# Side-chain preferences at an antibody interface with LYR motif-containing protein 2

The target is LYR motif-containing protein 2 from Agaricomycetes, possibly a single domain of it. The site is largely helical and mixes hydrophobic side chains with charged ones. The binder is an antibody Fv.

Target sequence: MQELTLKHFILKQRVINLYRQAARACRTIPDRQTRRETLSWIRIEFERNRYIHDTAVIEDKLATGIRELRRSLPGMDFTSSSTRR

Starting design: VH: EVQLLESGGGLVQPGGSLRLSCAASGFTFSKYDMSWVRQAPGKGLEWVSSIDSYSGSTYYADSVKGRFTISRDNSKNTLYLQMNSLRAEDTAVYYCARGPEPSIFPTYELDVWGQGTTVTVSS VL: QAVLTQPASLSASPGASASLTCTLRSGLRVGKYMIYWYQQKPGSPPQYLLRYFNAYFKQQGSGVPSRFSGSKDASANAGILLISGLQSEDEADYYCMIGLNDGYVFGGGTKLTVL

The predicted pose of the binder on its target:
């Protein structure tokens, strides 16, 4: 019971951190309009993700998202948590 | 090999009903969003309905709302479309299509398609 | 007014390039949408070709040759499918698609003829 609640909280924080990392990485896009459009587009699905409670689904979305960000914006460290050590 | 196979099409009178099935194989069906897309004879593609993999949320084109119901049975790897109050304009080939893996990005590609099943609504 | 508009037909020679347009209606900005492209040959289901949002967020479909590529023309408010090095098997119908909050929308399709 306690473990499931903690896992859900940790995974939600990892989603928020990945969005923040993606937003920071988008600053390397030189064209201002392209940056704005990309950030707006990414935000759509992050807002929908706020309502997901199934931790297996959240884990799958994180894994897929990290792979896509690494491919799209190489050279960035897209980990699920900045406190991970 | 990833495959989708539609069935249940046929000839039906206006006001009638049909239930389409789509048997999925070669992938973890429960992880993927699924869609129905139709194509009237000599016409283009029209999205009909979608169902989310995890939430079970359903979405419908305005042209079919209230008449069609999409559902899935993950234990049978099968997608369904219940079509009620059929009209002549529902005459089309109906395709089953697989949506993307879950992602934190809003992506919607339909990357695998079945061969389609033909629905004819005629008196 | 249609949400996505494609020309009904286009002709091009083998070895040349074809540029297929998908124009969004007034009130939608192409820069805000991922544009999806599908190929359909007679008697066959559609096949997914690629998606394009910008140079950073794009994806080629599985097994789709690199001579197929996506782009956008912001001044025309259009998504673009470029097919270079045209081959006879590229003769097909091509559809664009976008996702909206409450569903998907397809363009009317372009018949590409390779002469």
């Amino acid at each position: 019971m306690q473990e499931l609640t903690l896992k859900h909280f940790i995974l939600k924080q990892r989603v928020i951190n990945l969005y923040r990392q993606a937003a920071r990485a988008c600053r390397t896009i030189p064209d201002r309009q392209t940056r704005r459009e990309t950030l707006s587009w990414i935000r759509i699905e992050f807002e929908r993700n706020r309502y997901i409670h199934d931790t297996a689904v959240i884990e799958d979305k994180l894994a897929t998202g990290i792979r896509e960000l690494r491919r799209s914006l190489p050279g960035m460290d897209f980990t699920s948590s900045s406190t991970r050590r | 090999e990833v495959q989708l196979l539609e069935s249940g099409g046929g000839l039906v009178q206006p006001g009638g009903s049909l239930r389409l099935s789509c048997a999925a194989s070669g992938f973890t069906f429960s992880k993927y969003d699924m869609s129905w897309v139709r194509q009237a004879p000599g016409k283009g593609l029209e999205w009909v309905s979608s169902i989310d993999s995890y939430s079970g949320s359903t979405y419908y084109a305005d042209s079919v709302k209230g008449r069609f119901t999409i559902s899935r049975d993950n234990s049978k790897n099968t997608l369904y479309l219940q079509m009620n109050s059929l009209r002549a304009e529902d005459t089309a080939v109906y395709y089953c299509a697989r949506g993307p893996e879950p992602s934190i990005f809003p992506t919607y590609e339909l990357d695998v398609w079945g061969q389609g099943t033909t629905v004819t609504v005629s008196s | 007014q249609a949400v996505l508009t494609q020309p009904a037909s286009l002709s091009a020679s083998p070895g040349a390039s074809a540029s297929l347009t998908c124009t969004l209606r007034s009130g939608l900005r192409v820069g805000k949408y991922m544009i999806y492209w599908y190929q359909q040959k007679p008697g066959s289901p559609p096949q997914y070709l690629l998606r394009y949002f910008n140079a950073y967020f794009k994806q080629q479909g599985s097994g789709v040759p690199s001579r197929f590529s996506g782009s956008k023309d912001a001044s025309a408010n259009a998504g673009i499918l470029l097919i270079s090095g045209l081959q006879s098997e590229d003769e097909a119908d091509y559809y664009c698609m976008i996702g909206l909050n409450d569903g998907y929308v397809f363009g009317g399709g372009t018949k590409l003829t390779v002469l």

Binder residues are marked HC (heavy chain) or LC (light chain), and unmarked residues belong to the target. Numbering runs sequentially along each chain and follows no antibody scheme. All structures and effects on binding are computed from a model's assessment of the interface, and none is measured.

At the start, CDR-H3 lies across the helices bearing W41 and K61, CDR-H2 sits beside V57, and CDR-L2 covers the surface around T38 and S72. Each variant is built from, and compared with, the best design so far, called the working design. Contacts of unmutated residues can shift between models.

## CDR-H2 and the center of CDR-H3

Variant 1, HC Y54I, replaces a CDR-H2 tyrosine that rests against I52, V57 and K61. It scores below the starting design and is dropped. Isoleucine touches V57 and D60 but misses I52 and K61, and several CDR-H3 contacts rearrange. A broad ring probably spans this patch better than a short, branched side chain.

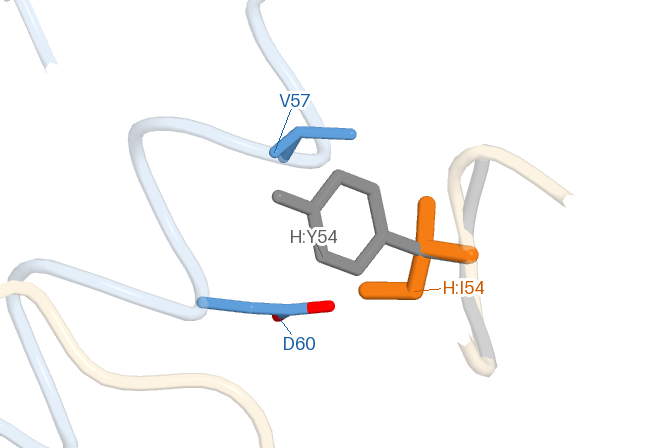
HC Y54I near target V57 and D60, with the old binder laid onto the new pose, the old side chain gray, the new one orange and target residues blue. These views use one predicted model apiece and draw its polar contacts as dashes; some don't hold up in repeat predictions, and the text doesn't count them.

Variant 2 is HC S103H/F105V in CDR-H3. The serine's backbone hydrogen-bonds to K61, and the phenylalanine contacts W41, I42, G65, E68 and L69. The pair is predicted to improve binding and becomes the working design. Histidine keeps the backbone bond and adds T64, while valine retains only W41 and E68. Elsewhere, HC I104 gains V15 and LC Y56 gains P74. Less bulk may let the loop settle differently, but neither mutation can be credited alone.

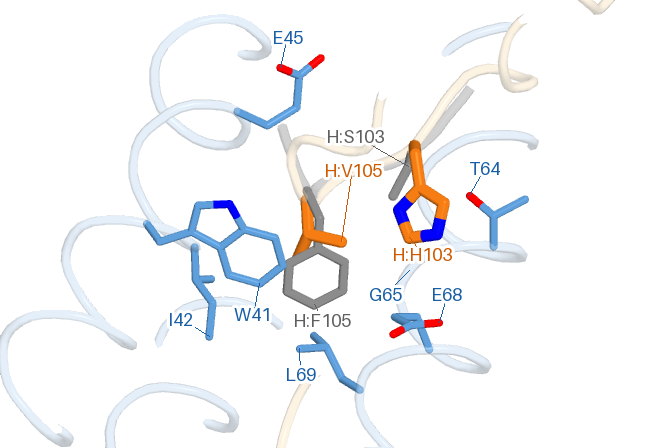
HC S103H/F105V with target W41, I42, T64, E68 and L69.

Variant 3, HC V105T/Y108V, alters that valine, which sits against W41 and E68, and a tyrosine that grazes R48. It scores far below the working design. Threonine keeps the valine's neighbors and hydrogen-bonds to E68, but HC V108 makes no consistent contact and HC Y54 loses K61. The cost of placing a hydroxyl in partly hydrophobic surroundings, or of removing the tyrosine, may outweigh the new bond.

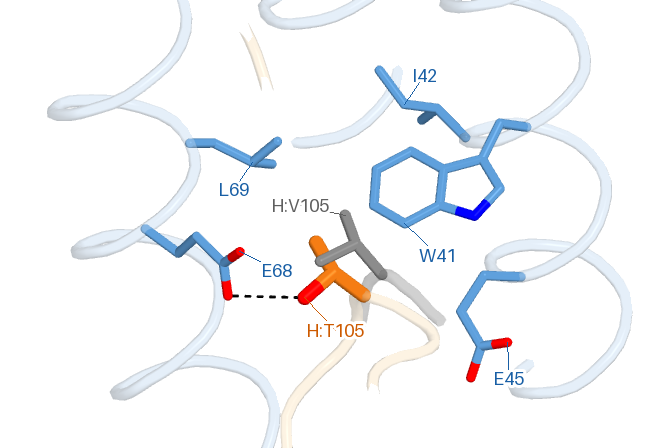
HC V105T among target W41, I42, E45, E68 and L69.

## CDR-H3 and the light-chain loops

Variant 4 is HC I104W/LC F53V. The isoleucine nestles among V15, L18, F46, K61 and G65, and the CDR-L2 phenylalanine covers E37, T38 and W41. The combination is predicted to impair binding severely. The Fv cannot be placed reliably, so its new contacts are unknown. Tryptophan may be too large for the recess, and valine too small to replace the ring.

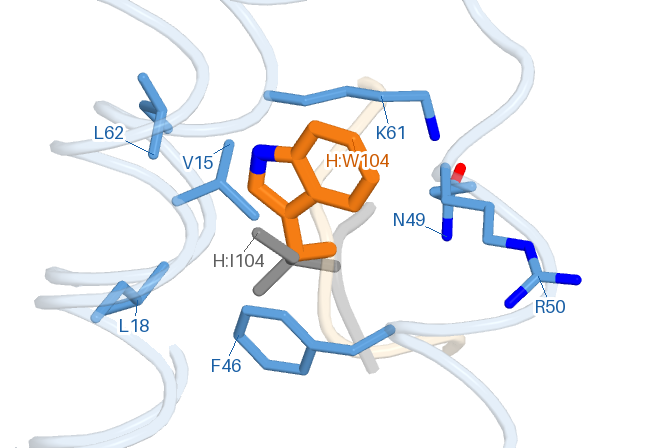
HC I104W with target V15, L18, F46, K61 and L62.

In variant 5, HC P106A/LC F57L, the proline being replaced touches W41 and E45, while the phenylalanine reaches T38, W41, I42, E68, L69, S72 and L73. The result scores far below the working design. Alanine makes a backbone hydrogen bond to E45 and HC I104 gains one to N49, but leucine holds only T38 and W41. Losing the aromatic bridge between the helices is a plausible cause, although the proline's removal may contribute.

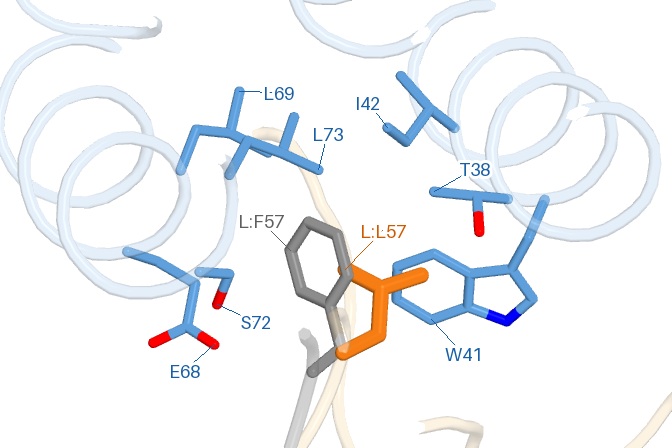
LC F57L with target T38, W41, I42, L69, S72 and L73.

Variant 6, HC E101I, changes a glutamate in only marginal contact with T64 and R67. This single mutation is predicted to impair binding greatly. Isoleucine finds no lasting partner, and the adjacent HC P102 loses its K61 contact and its backbone bond to T64. The glutamate may complement the positive charge of R67 and help position the loop, so sparse contact need not mean a residue is dispensable.

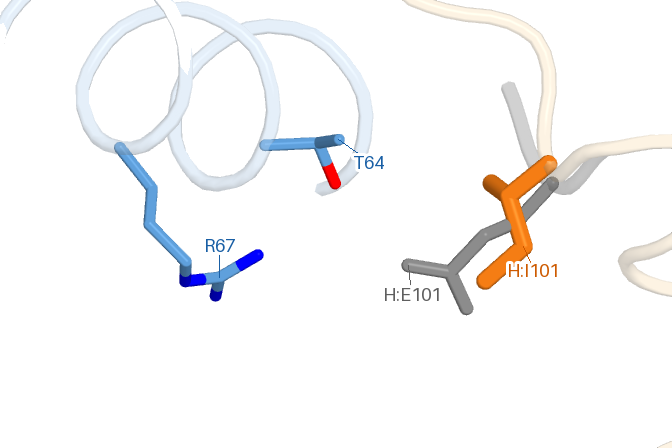
HC E101I beside target T64 and R67.

Variant 7 carries LC N54Y/Y56H in CDR-L2. The asparagine hydrogen-bonds to T38, and the tyrosine lies against I29, L73 and P74, with a backbone bond to S72. The variant scores far below the working design, and its position on the target is uncertain. A bulky ring may not fit the asparagine's space, while the smaller, more polar histidine may cover the hydrophobic patch poorly.

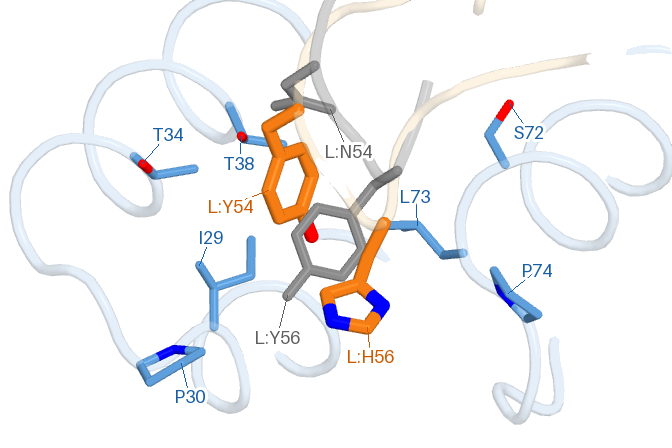
LC N54Y/Y56H with target I29, T38, S72, L73 and P74.

Variant 8, HC H103S/V105L, revisits the histidine that contacts K61 and T64 and the valine beside W41 and E68. It scores above the working design and takes its place. The restored serine keeps the histidine's contacts and adds a hydrogen bond to E68. Leucine extends to I42 and L69, and HC P106 picks up I44. Leucine may fill this hydrophobic space more fully than valine without the bulk of phenylalanine. The working design now differs from the start only by HC F105L, which isolates a predicted advantage of leucine over the original ring.

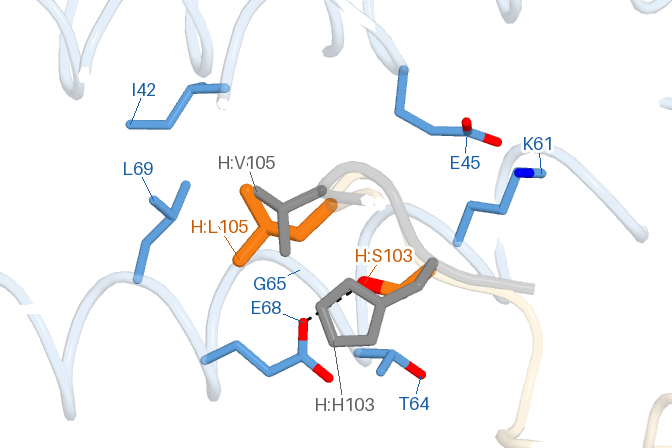
HC H103S/V105L with target I42, K61, T64, E68 and L69.

Variant 9 is HC P102D/LC G31K, replacing a proline that leans on K61 and a CDR-L1 glycine at the fringe of E37. It is predicted to impair binding markedly. Both new side chains nevertheless form salt bridges, aspartate with K61 and lysine with E37. Meanwhile, HC S103 trades its bond to K61 for one to G65, and HC L105 exchanges E68 for E45. Ion pairs must compete with water, and here they may not repay a disturbed loop shape.

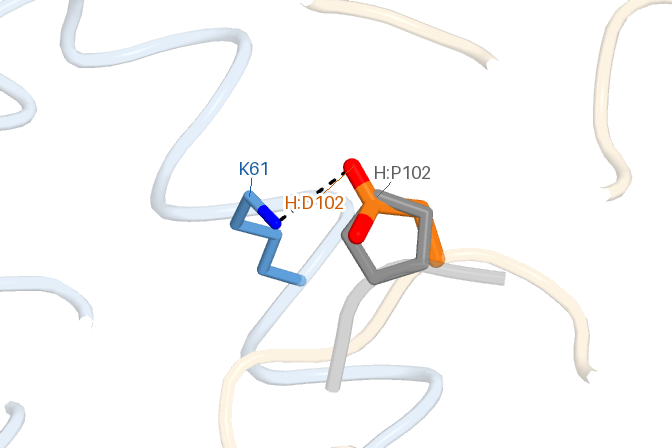
HC P102D beside target K61.

Variant 10, HC P102R/LC F53Q, changes the same proline at K61 and the phenylalanine over E37, T38 and W41. It scores far below the working design. Arginine offers only a backbone bond to T64, and glutamine merely brushes E37 and W41. Lost proline rigidity and lost aromatic surface are both credible explanations, and this pairing cannot separate them.

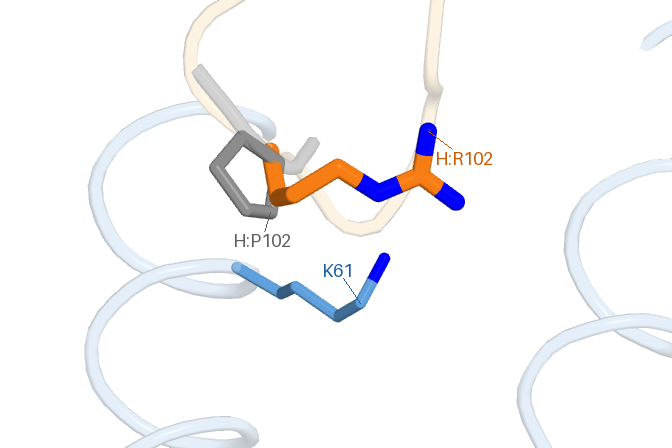
HC P102R beside target K61.

Variant 11 is HC S103G/LC Y56D. The serine bonds to K61 and E68 and touches T64, while the tyrosine covers I29, T34, L73 and P74. Together the mutations are predicted to impair binding severely. Both replacements make only glancing contact. Glycine may loosen CDR-H3, and a short, charged aspartate seems ill suited to a mostly nonpolar patch.

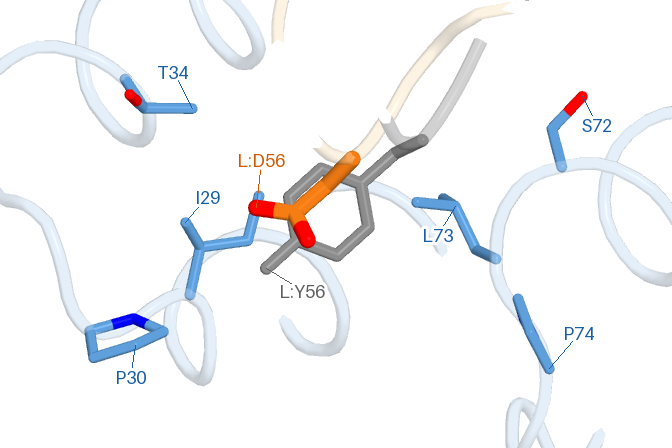
LC Y56D with target I29, T34, S72, L73 and P74.

Variant 12, HC S103K/LC N54Q, replaces the serine next to K61, T64 and E68 and the asparagine bonded to T38. It scores below the working design. Lysine keeps just the backbone bond to K61 and forms no salt bridge with E68. Glutamine touches T34 and bonds to E37 in place of T38, and HC Y108 loses a hydrogen bond to R48. The shorter originals may place their polar groups more suitably.

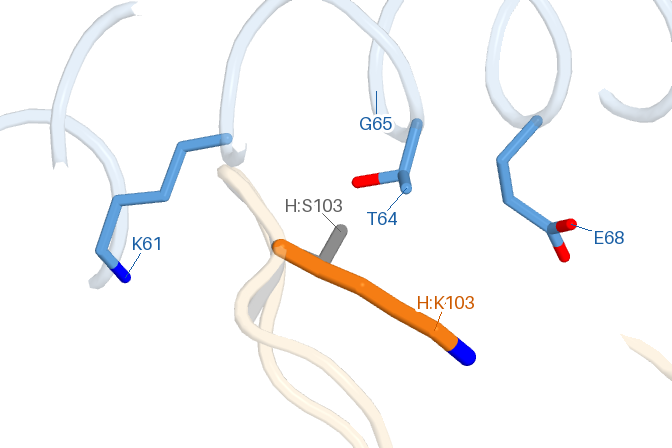
HC S103K with target K61, T64, G65 and E68.

In variant 13, LC N54T/Y56L, the mutations fall on the asparagine at T38 and the tyrosine spanning I29, T34, L73 and P74. The pair scores far below the working design and yields no dependable binding geometry. Keeping one position polar and the other hydrophobic is apparently insufficient, which suggests that shape matters at one or both.

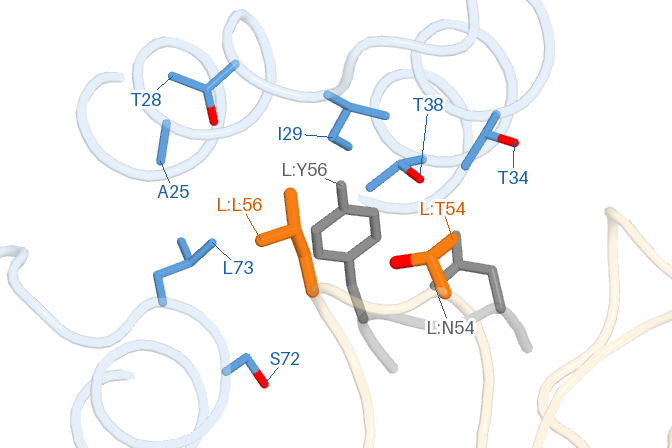
LC N54T/Y56L with target I29, T34, T38, S72 and L73.

Variant 14, LC F53E/N54G, removes the ring against E37, T38 and W41 and the amide bonded to T38. It is predicted to impair binding greatly. The modelled arrangement is too uncertain to assign contacts. Repulsion between the new glutamate and E37 could add to the loss of the original interactions.

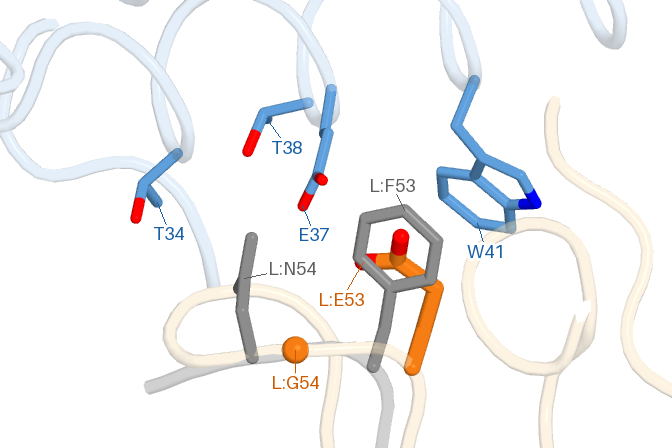
LC F53E/N54G with target T34, E37, T38 and W41.

## Surfaces around target V57, W41 and R48

Variant 15, HC Y54W, changes the CDR-H2 tyrosine, which in the working design contacts only V57. It scores about level with that design, so tyrosine stays. Tryptophan reaches I52, V57 and K61. The patch seems to accept either aromatic ring, with no evident reward for wider coverage.

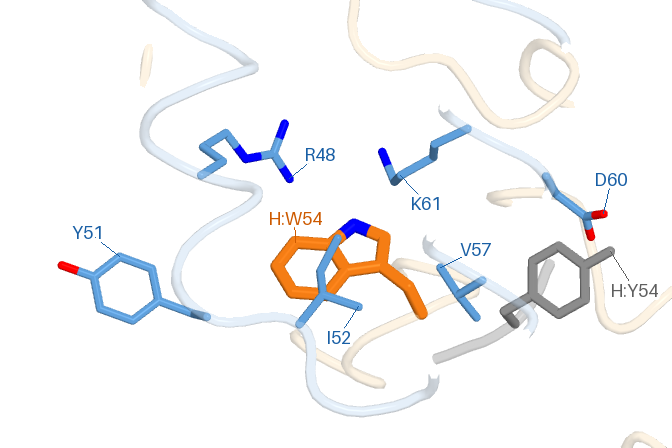
HC Y54W with target I52, V57, D60 and K61.

Variant 16 is LC F57M/N101Q. The phenylalanine contacts T38, W41, I42, L69, S72 and L73, whereas the CDR-L3 asparagine only skims R48. The variant scores far below the working design. Methionine gives up T38 and L69, LC Y56 loses L73, and glutamine remains peripheral. A flexible chain probably substitutes poorly for the flat ring, though an effect of the CDR-L3 mutation cannot be excluded.

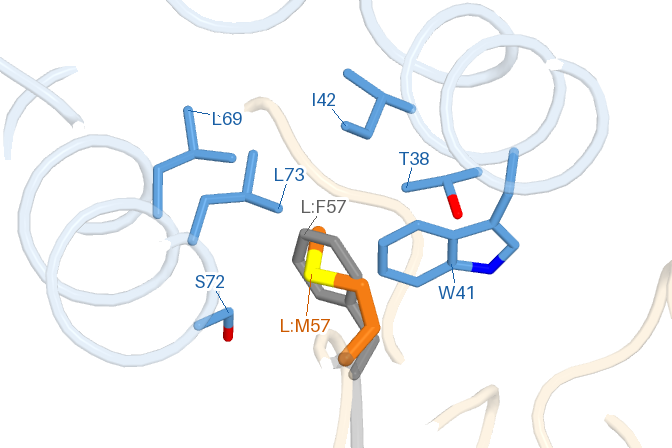
LC F57M among target T38, W41, I42, L69, S72 and L73.

Variant 17, HC P106R, replaces the proline lying against W41, I44 and E45. It is predicted to improve binding and is carried forward. Arginine lies along R48 and makes a backbone hydrogen bond to E45. HC I104 gains L62 and a backbone bond to N49, and HC L105 gains E45, while the bonds from HC S103 to K61 and from HC Y108 to R48 disappear. Removing proline frees a backbone NH and may let the loop reseat. The contacts explain the gain only partly: the arginine is close to a like charge, and similar bonds to E45 and N49 also appear in variant 5.

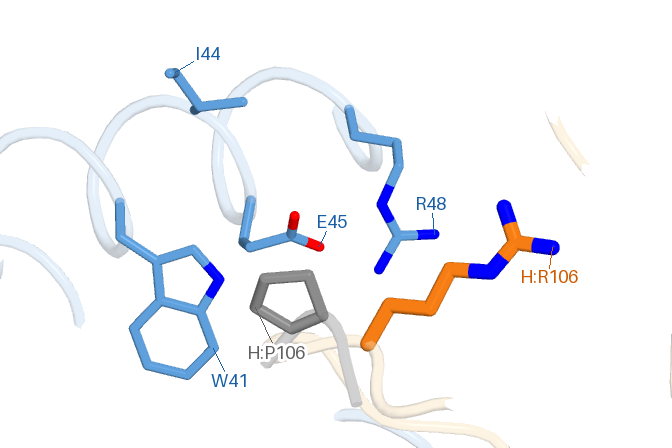
HC P106R with target W41, I44, E45 and R48.

Variant 18 is HC Y54R/I104R. The tyrosine now touches V57 and K61, and the isoleucine sits among V15, F46, K61 and L62, with backbone bonds to R48 and N49. This variant scores far below the working design. HC R54 forms a salt bridge with D60, and HC R104 stays near V15 while bonding to the backbones of F46 and K61. However, HC L105 and HC R106 lose their interactions with E45. Burying a charge in the hydrophobic recess is probably costly, as may be the loss of the CDR-H2 ring.

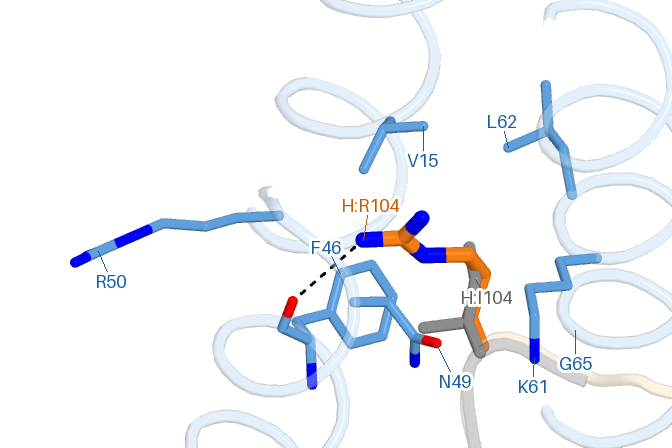
HC I104R with target V15, F46, N49, K61 and L62.

## The interface as a whole

The best design is variant 17, which differs from the start by HC F105L/P106R. It scores far above the starting design, and its interface is predicted with confidence.

Final design: VH: EVQLLESGGGLVQPGGSLRLSCAASGFTFSKYDMSWVRQAPGKGLEWVSSIDSYSGSTYYADSVKGRFTISRDNSKNTLYLQMNSLRAEDTAVYYCARGPEPSILRTYELDVWGQGTTVTVSS VL: QAVLTQPASLSASPGASASLTCTLRSGLRVGKYMIYWYQQKPGSPPQYLLRYFNAYFKQQGSGVPSRFSGSKDASANAGILLISGLQSEDEADYYCMIGLNDGYVFGGGTKLTVL

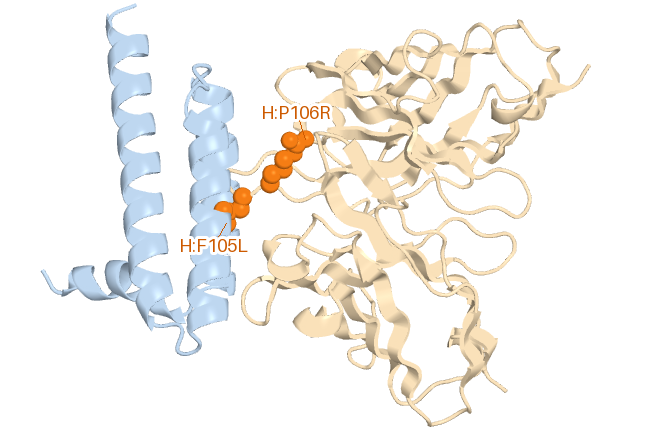
The final complex, with the target pale blue, the binder pale orange and the side chains of HC F105L/P106R as orange spheres.

The predictions favor an aliphatic center in CDR-H3, with HC I104 against V15, F46 and L62, and HC L105 against W41, I42 and L69. Beside it they prefer arginine to proline at HC position 106, and they support keeping HC E101, which forms a salt bridge with R67 in the final model. An aromatic residue at HC position 54 suits the V57 patch.

On the light-chain side, the favored arrangement has rings at LC F53 and LC F57 around W41, LC Y56 over I29, L73 and P74, and the short amide of LC N54 bonded to T38. These preferences, like those for HC P102, HC S103 and HC I104, rest on paired mutations and are less certain individually. The contact of LC M34 with W41 and the salt bridge from LC R51 to E68 remain untested.

The predictions argue against replacing the CDR-L2 rings, putting bulk or charge at HC position 104, and giving up well-fitted nonpolar contacts merely to add a hydrogen bond or salt bridge.